# An antibody Fv against ribosomal protein bL25

Let us begin with the surface that the binder covered. The target was large ribosomal subunit protein bL25 (rplY) from Marinomonas sp., and the site ran from a patch of β-strands across a short helical stretch and into the loop beyond it. It was largely polar and charged, with a few hydrophobic side chains mixed in.

The target sequence: MSLSINAVARTQEGKGASRRLRNEGLVPAVIYGGETAPVSISFKDNELLKAVGTPGFLTGLVEVTVEGKTEQVLVKALQRHPSTGAVMHMDLQRAQADKAITTRVPLSFINAAQSEGVSKQGGRLTVESKLAEVRCLPANLPEVLTVDVIKGQLDQIFHLSDVILPEGVELVSLLKGEDHDQPIARIGKSKR

The starting Fv, with its heavy and light variable domains: VH: QVQLVQSGAEVKKPGASVKLSCKASGYTFTKYWINWVRQAPGKGLEWIARINPNSGKTQYNEKFKGRATLTADKSTSTAYMQLSSLRSEDTAVYFCARDTWTNDSGHPDYFDYWGQGTTVTVSS VL: DIVMTQSPSSLSASVGDRVTITCKASQDISNYVAWYQQKPGKAPKALIYAASSLQSGVPDRFTGSGSGTDFTLTISSLQPEDFADYFCQQSYRDPHTFGGGTKVEIK

The two are predicted to dock like this:
């Protein structure tokens, strides 16, 4: 089931207009990309708050309805107030079926409790990265990427190259070269 | 204070080699990668290669692979680039730059500190 | 290689003007864009990284925006020290590539 949210087109732009919108309980956003001109929109703050809290909204394809017309988009940038955490602005990119997208996808570490490192060697899995940035066509976008740590030993470090990738999905960091195979988790000594 | 101090200007004939140095100070040399970028007169910037000073591992722009060689000396905190088989189109200012990507972080990869540049002139 | 198409190649402006420089990437590069300032005879200086994050010590009149393929550097009120060349850079995949540059000249 795809996530969806309603939005209203807006004609006023700029820092002053955006501040006034936020004071009226609206959050400014822009839809860009594809062959269509960028569209300035706004979301109701309360509806956006619910949506942002929904799993998959910030990491997956979202349907945005503007004046009865629906577009598939990805959240590409989200600006929050530094003290309150309130969403102040969103950048949304149109998803085209034949154009690869880049977005962040949650990592799921499985079987840690059953690993020798955790079950027999007194280790604990410490997750250092909860998301991985992927490149794929929209149809191939996974909801989650799995790292199976069943064979993990004490002091073992897991890297991006340990992520199980579905067909058509690439890790962006590894596109930069093997030297960007950064750590994502480790089994370290438990502090007990 | 982070500093990258580069060696002085060089004048070379076609076919020669040049070895440029880049001495780092003000930070832990082995924690950050060093990139080399050049700028021909009146032209934009061109990325050449990078080195991990801790491991000695390198990555090269394919355009320069076979001609450029990067090394690093941990004991003097100095990175080196040697460029061989020089041609007139290699005339440029050569910069070293510190990459913000570390062995402990992934991104963003951008160059936060640059050396002052070394002018290399290749003429017959 | 990812091509970064920067525009305009040059512009003339007065102190106090709002200046906008754009870069377009030949493919989606997420937010892997940095912006640099370069004065004659000097090395580049980082201004913006990750498309919109301000480098430490850089005045807040510099702002970056964009994601995906379209990126913008804006100087909200041009100062005398801002007359320089400006370059974008992508770090999404090797080789790193730079925009062709924008010369900002005093009118």
């Amino acid at each position: 089931m795809s996530l969806s949210i309603n939005a209203v087109a807006r004609t006023q732009e700029g820092k002053g207009a955006s501040r006034r919108l936020r004071n009226e309980g609206l959050v400014p956003a822009v839809i860009y990309g594809g062959e269509t001109a960028p569209v300035s929109i706004s979301f109701k703050d309360n509806e956006l708050l619910k949506a942002v809290g929904t799993p998959g909204f910030l990491t997956g394809l979202v349907e945005v309805t503007v004046e009865g017309k629906t577009e598939q988009v990805l959240v590409k940038a989200l600006q929050r107030h530094p003290s309150t955490g309130a969403v102040m602005h969103m950048d949304l990119q149109r998803a085209q079926a034949d154009k690869a997208i880049t977005t962040r996808v949650p990592l799921s570490f499985i079987n840690a409790a059953q690993s020798e490192g955790v079950s027999k060697q007194g280790g604990r899995l410490t997750v250092e990265s909860k998301l991985a940035e992927v490149r794929c066509l929209p149809a191939n976008l996974p909801e989650v990427l799995t790292v199976d740590v069943i064979k993990g030993q004490l002091d073992q470090i897991f890297h991006l190259s340990d992520v199980i990738l579905p067909e058509g999905v690439e890790l962006v960091s590894l596109l930069k070269g093997e030297d960007h195979d950064q750590p994502i988790a480790r089994i370290g000594k438990s502090k007990r | 204070q982070v500093q990258l101090v580069q060696s002085g200007a060089e004048v070379k004939k076609p076919g020669a080699s040049v070895k440029l140095s880049c001495k780092a100070s003000g930070y832990t040399f082995t924690k950050y990668w060093i990139n080399w970028v050049r700028q021909a007169p009146g032209k934009g910037l061109e990325w050449i290669a990078r080195i991990n000073p801790n491991s000695g591992k390198t990555q090269y722009n394919e355009k320069f692979k076979g001609r450029a060689t990067l090394t690093a000396d941990k004991s003097t905190s100095t990175a080196y680039m040697q460029l061989s088989s020089l041609r007139s189109e290699d005339t440029a200012v050569y910069f070293c730059a510190r990459d913000t990507w570390t062995n402990d972080s992934g991104h963003p990869d951008y160059f936060d500190y640059w050396g002052q540049g070394t002018t290399v002139t290749v003429s017959s | 290689d990812i091509v970064m198409t920067q525009s305009p190649s040059s512009l003339s402006a007065s102190v106090g003007d709002r200046v906008t420089i754009t870069c377009k990437a030949s493919q989606d590069i997420s937010n892997y864009v940095a912006w640099y300032q370069q004065k004659p005879g000097k090395a580049p200086k980082a201004l913006i990284y990750a498309a919109s994050s301000l480098q430490s010590g850089v005045p807040d009149r510099f702002t970056g925006s964009g994601s995906g393929t379209d990126f913008t550097l804006t100087i909200s009120s041009l100062q005398p020290e801002d007359f320089a060349d400006y370059f974008c850079q992508q770090s999404y995949r090797d080789p790193h590539t730079f925009g062709g540059g924008t010369k900002v000249e005093i009118k």

None of these binders was made or tested, so every structure and binding effect was a prediction. Residues are numbered sequentially along each chain, without an antibody numbering scheme, and I will label binder residues heavy or light. Each variant was built on the best design so far, the baseline, and compared with it. The first baseline was the starting Fv, which could not be placed on the target with confidence.

## CDR-H3 and the light-chain loops

The heavy H107W and D109Q substitutions, both in CDR-H3, reduced predicted affinity for the target. They enlarged one ring and removed a negative charge. Neither the baseline nor the variant had a reliable pose, so contacts could not explain the decline.

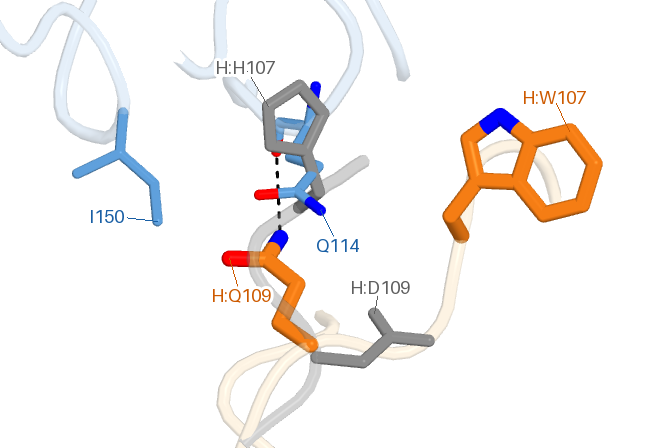
Heavy H107W and D109Q near target Gln114 and Ile150, with the old binder overlaid on the new pose, old side chains gray, new ones orange and target residues blue. These views use one predicted model apiece and draw its polar contacts as dashes; the text counts only contacts that most of the models share.

Put simply, heavy D109Y with Y92E and R93L in light CDR-L3 was predicted to make the binder stick less tightly. CDR-H3 lost an acid while CDR-L3 became more negative. Again there was no dependable pose to interpret, and the starting Fv remained the baseline.

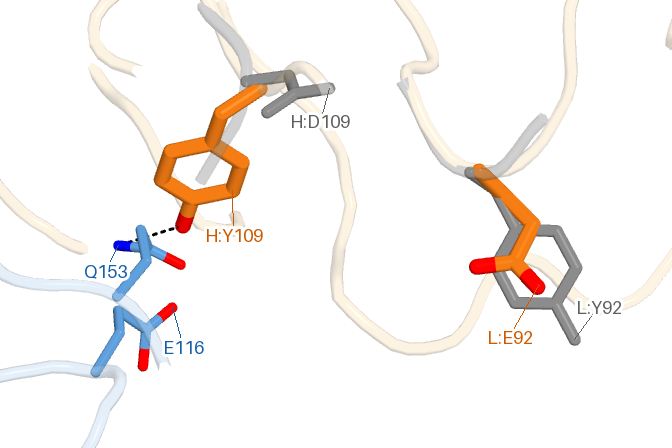
Light Y92E and heavy D109Y near target Glu116 and Gln153, with the old binder overlaid on the new pose.

What was modeled next was heavy S105Y with light D28Q, and it appeared to impair binding. The pair added an aromatic ring to CDR-H3 and removed a charge from CDR-L1. Placement stayed uncertain, leaving the cause open.

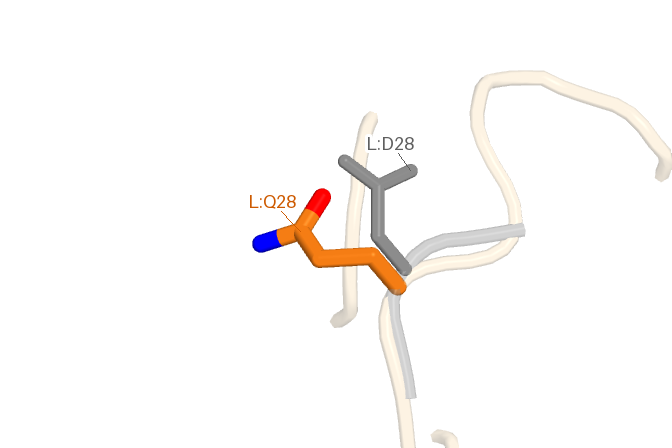
Light D28Q, with the old binder overlaid on the new pose and no target residue near enough to draw.

As for heavy W101Y and D109E with light H96Y, predicted affinity improved over the baseline. A defined pose now emerged. Heavy Tyr101 lay against target His180 and Gln182, hydrogen bonding to the latter. Heavy Glu109 formed a salt bridge with target Lys176 and both touched and hydrogen bonded to His180. In CDR-L3, light Tyr96 rested against that same lysine.

Glutamate reaches one methylene farther than aspartate, which may have allowed the salt bridge, but the gain belonged to the three mutations together. All were carried forward.

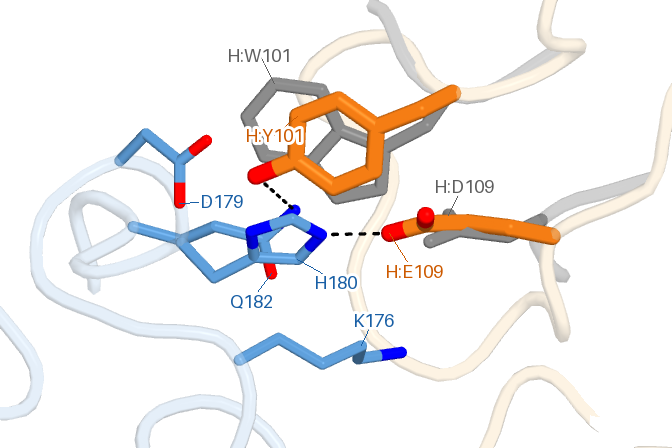
Heavy W101Y and D109E with target Lys176, Asp179, His180 and Gln182.

Binding after light Q27R was predicted to be much weaker. This CDR-L1 glutamine had only grazed target Arg135, yet with arginine in its place the whole pose became uncertain. Repulsion between the two positive side chains was a plausible cause.

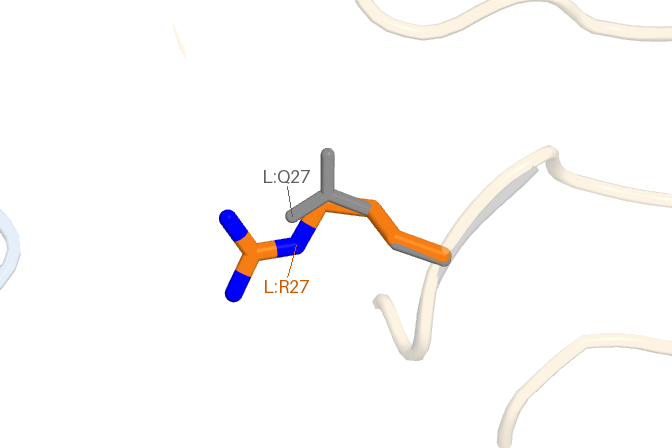
Light Q27R, with the old binder overlaid on the new pose and no target residue within drawing range.

The heavy Y101W, heavy E109Q and light Y96H substitutions sharply reduced predicted affinity. Both tyrosines reverted to their starting residues, and heavy position 109 kept its length but lost the charge that had paired with target Lys176. The contacts with target Lys176, His180 and Gln182 gave way to an unreliable placement.

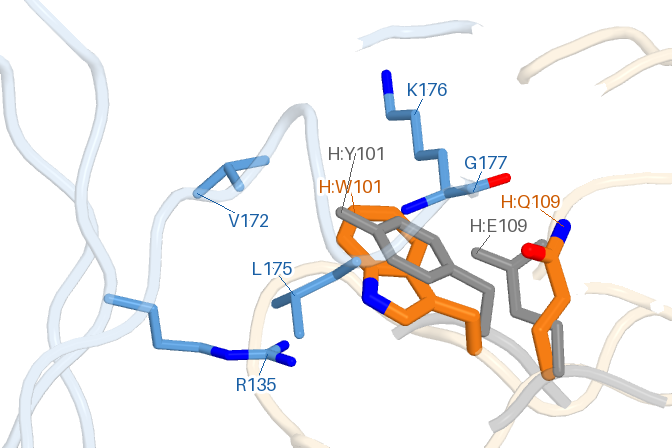
Heavy Y101W and E109Q near target Arg135, Val172, Leu175 and Lys176, with the old binder overlaid on the new pose.

In plain terms, heavy Y101W and S105D with light Y96H made the modeled binder stick far less tightly. The pose was lost even though heavy Glu109 remained. Heavy Ser105 had made no steady contact, so the result suggested that one or both tyrosines mattered, although the added aspartate could also have done harm.

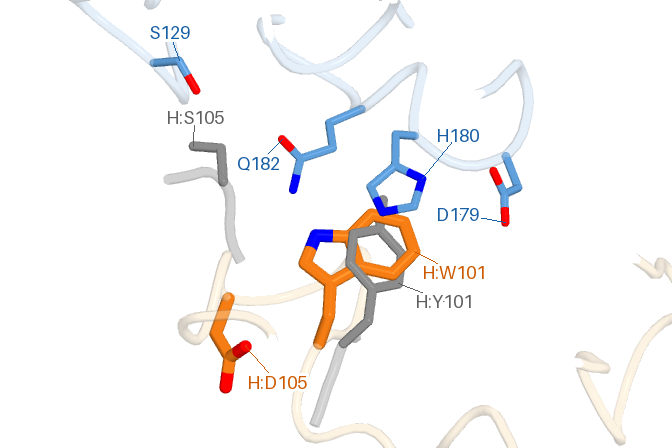
Heavy Y101W and S105D with target Ser129, Asp179, His180 and Gln182.

## The heavy chain around target Asp179

Here the modeled mutation was heavy W33F, in CDR-H1, and it appeared to enhance binding greatly. Phenylalanine lay against target Asp179 and His180, just as tryptophan had, while heavy Glu109 gained packing against target Lys176. Perhaps the smaller ring let neighboring residues settle closer, though the contacts explained little of so large an effect. This variant became the baseline.

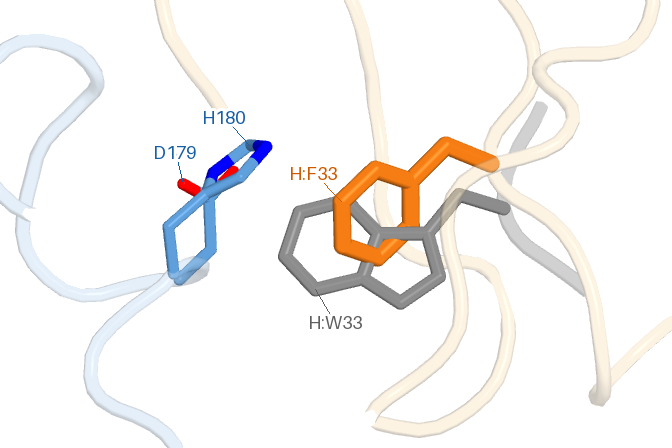
Heavy W33F with target Asp179 and His180.

For heavy R50N with heavy S105Y, predicted affinity fell far below the baseline. In CDR-H2, heavy Arg50 had hydrogen bonded to the backbone of target Lys176 and formed a salt bridge with Asp179, whereas heavy Ser105 had merely brushed target Gln182. The variant could not be placed reliably. Asparagine lacks arginine's reach and charge, but the bulky new tyrosine may have shared the blame.

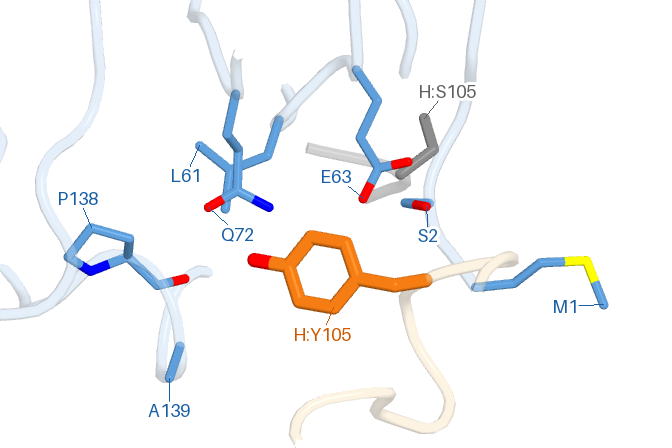
Heavy S105Y near target residues including Leu61, Glu63 and Pro138, with the old binder overlaid on the new pose.

Binding after heavy R50E and light D94K was computed to be far weaker. Heavy Glu50 traded the arginine's contacts for a hydrogen bond to target His180. Light Lys94 kept the aspartate's packing against target Lys176 and added hydrogen bonds to its backbone and to His180. Heavy Asn52 and Ser55 also picked up target Asp179.

However, heavy Glu109 lost its salt bridge and packing with target Lys176, and light Gln27 lost a hydrogen bond to target Arg135. The new contacts apparently did not make up for what the two charge reversals disrupted.

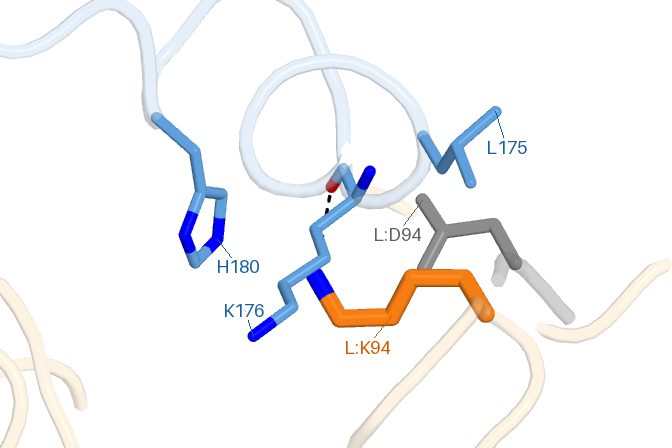
Light D94K with target Leu175, Lys176 and His180.

## CDR-L3 around target Leu175

The light R93Y and D94S substitutions reduced predicted affinity. Light Arg93 had touched target Leu175 and formed a salt bridge with Glu170, while sitting near the like charge of target Arg135. Tyrosine kept only the leucine contact. Light Ser94 just skimmed target Leu175 and Lys176, where aspartate had packed against the lysine.

Nearby, a hydrogen bond to target Lys176 shifted from the backbone of light Ser91 to that of light Tyr92. Light Tyr32 and Tyr92 also lost their packing against target Val172 and Leu175, respectively, suggesting a looser fit along the helix.

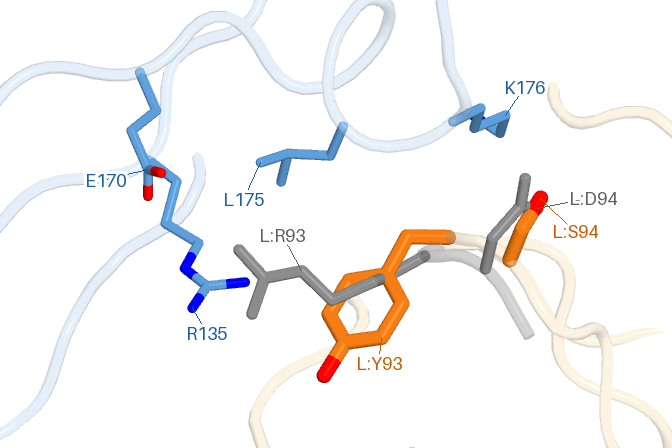
Light R93Y and D94S with target Arg135, Glu170, Leu175 and Lys176.

Put simply, light R93Q with light D94T was predicted to make the binder stick slightly more tightly. Light Gln93 stayed against target Leu175 and hydrogen bonded to Arg135, replacing the close approach of like charges. Light Thr94 kept the packing against target Lys176 and hydrogen bonded to the Leu175 backbone through both its own backbone and its hydroxyl.

Elsewhere, heavy Tyr101 gained a hydrogen bond to the backbone of target Asp179, and light Asp28 engaged target Ile101 and the Thr102 backbone. The salt bridges from light position 93 to target Glu170 and from heavy Arg50 to target Asp179 were lost, which may have kept the gain small. Both mutations joined the baseline.

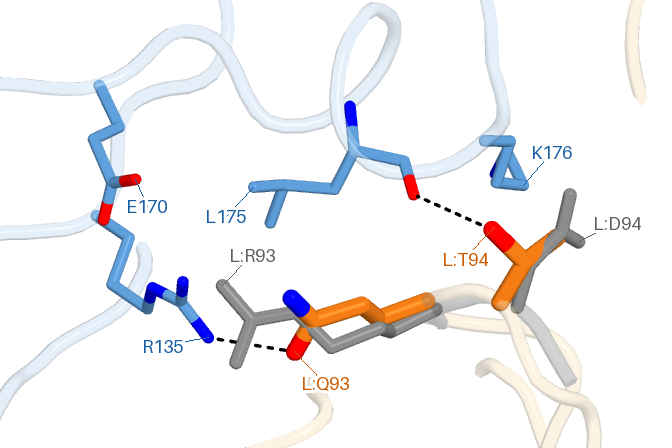
Light R93Q and D94T with target Arg135, Glu170, Leu175 and Lys176.

With heavy E109N and light Y92E and T94S, predicted affinity was greatly diminished versus the baseline. No reliable pose remained. Asparagine could not supply heavy Glu109's salt bridge to target Lys176, and serine lacked light Thr94's methyl group. Glutamate replaced the light Tyr92 ring that had lain against target Thr102, Arg135, Val172 and Leu175. Any of these could have contributed.

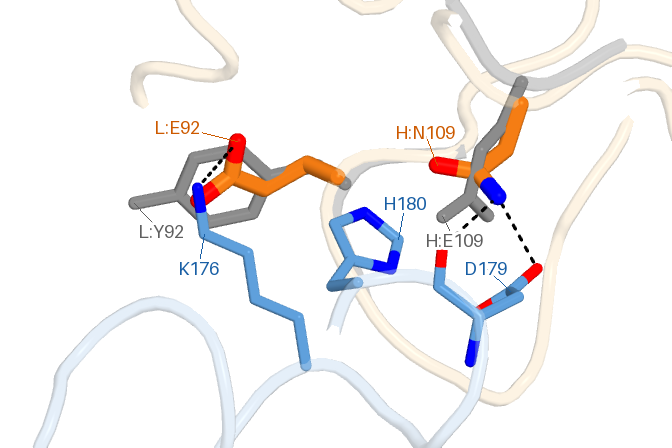
Light Y92E and heavy E109N near target Lys176, Asp179 and His180, with the old binder overlaid on the new pose.

What was modeled in this case was heavy G106Y with light Q93W and T94W, and it appeared to impair binding severely. Placement again became uncertain. The tryptophans may have been too large for the space where light Gln93 and Thr94 had hydrogen bonded to target Arg135 and Leu175. Heavy Gly106 had no consistent contact, but replacing a glycine could have altered the shape of CDR-H3.

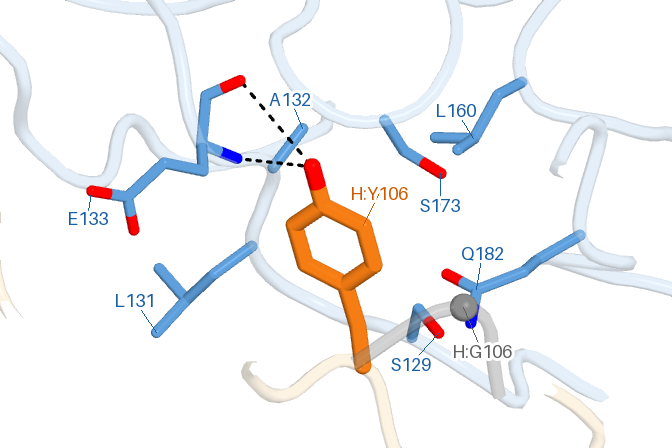
Heavy G106Y near target residues including Leu131, Glu133 and Ser173, with the old binder overlaid on the new pose.

## The interface as a whole

The best design carried heavy W33F, W101Y and D109E with light R93Q, D94T and H96Y. It was predicted to bind far better than the starting Fv, and its interface was modeled with moderate confidence.

Its sequence: VH: QVQLVQSGAEVKKPGASVKLSCKASGYTFTKYFINWVRQAPGKGLEWIARINPNSGKTQYNEKFKGRATLTADKSTSTAYMQLSSLRSEDTAVYFCARDTYTNDSGHPEYFDYWGQGTTVTVSS VL: DIVMTQSPSSLSASVGDRVTITCKASQDISNYVAWYQQKPGKAPKALIYAASSLQSGVPDRFTGSGSGTDFTLTISSLQPEDFADYFCQQSYQTPYTFGGGTKVEIK

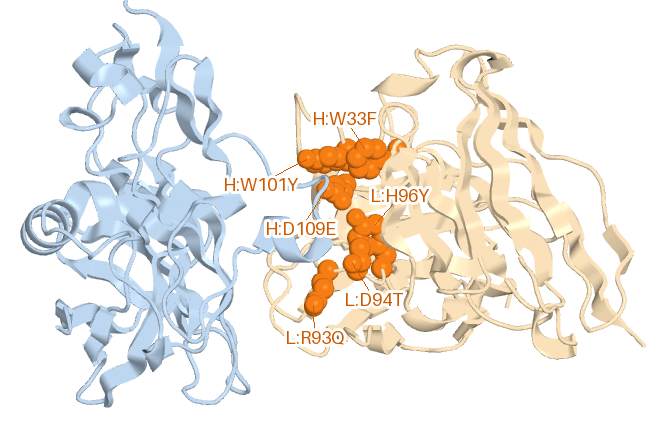
The whole final complex, with the target pale blue, the binder pale orange and side chains that differ from the start as orange spheres.

So what did this target want? The predictions favored a binder that surrounded target Lys176, with glutamate at heavy 109 pairing with its charge, arginine at heavy 50 reaching its backbone and tyrosine at light 96 alongside. Against target Asp179 and His180, they favored single aromatic rings: phenylalanine at heavy 33 and tyrosine at heavy 101. Along the target's helix and strands, they favored tyrosine at light 92 for packing, threonine at light 94 for the Leu175 backbone, and neutral glutamines at light 27 and 93 facing Arg135.

Most of these preferences came from grouped mutations, so the clearest things to avoid were the two tested alone: tryptophan at heavy 33 and arginine at light 27. More tentatively, the predictions argued against removing the charge at heavy 109, replacing heavy Arg50, putting an acid at light 92, or filling light 93 and 94 with large aromatic side chains.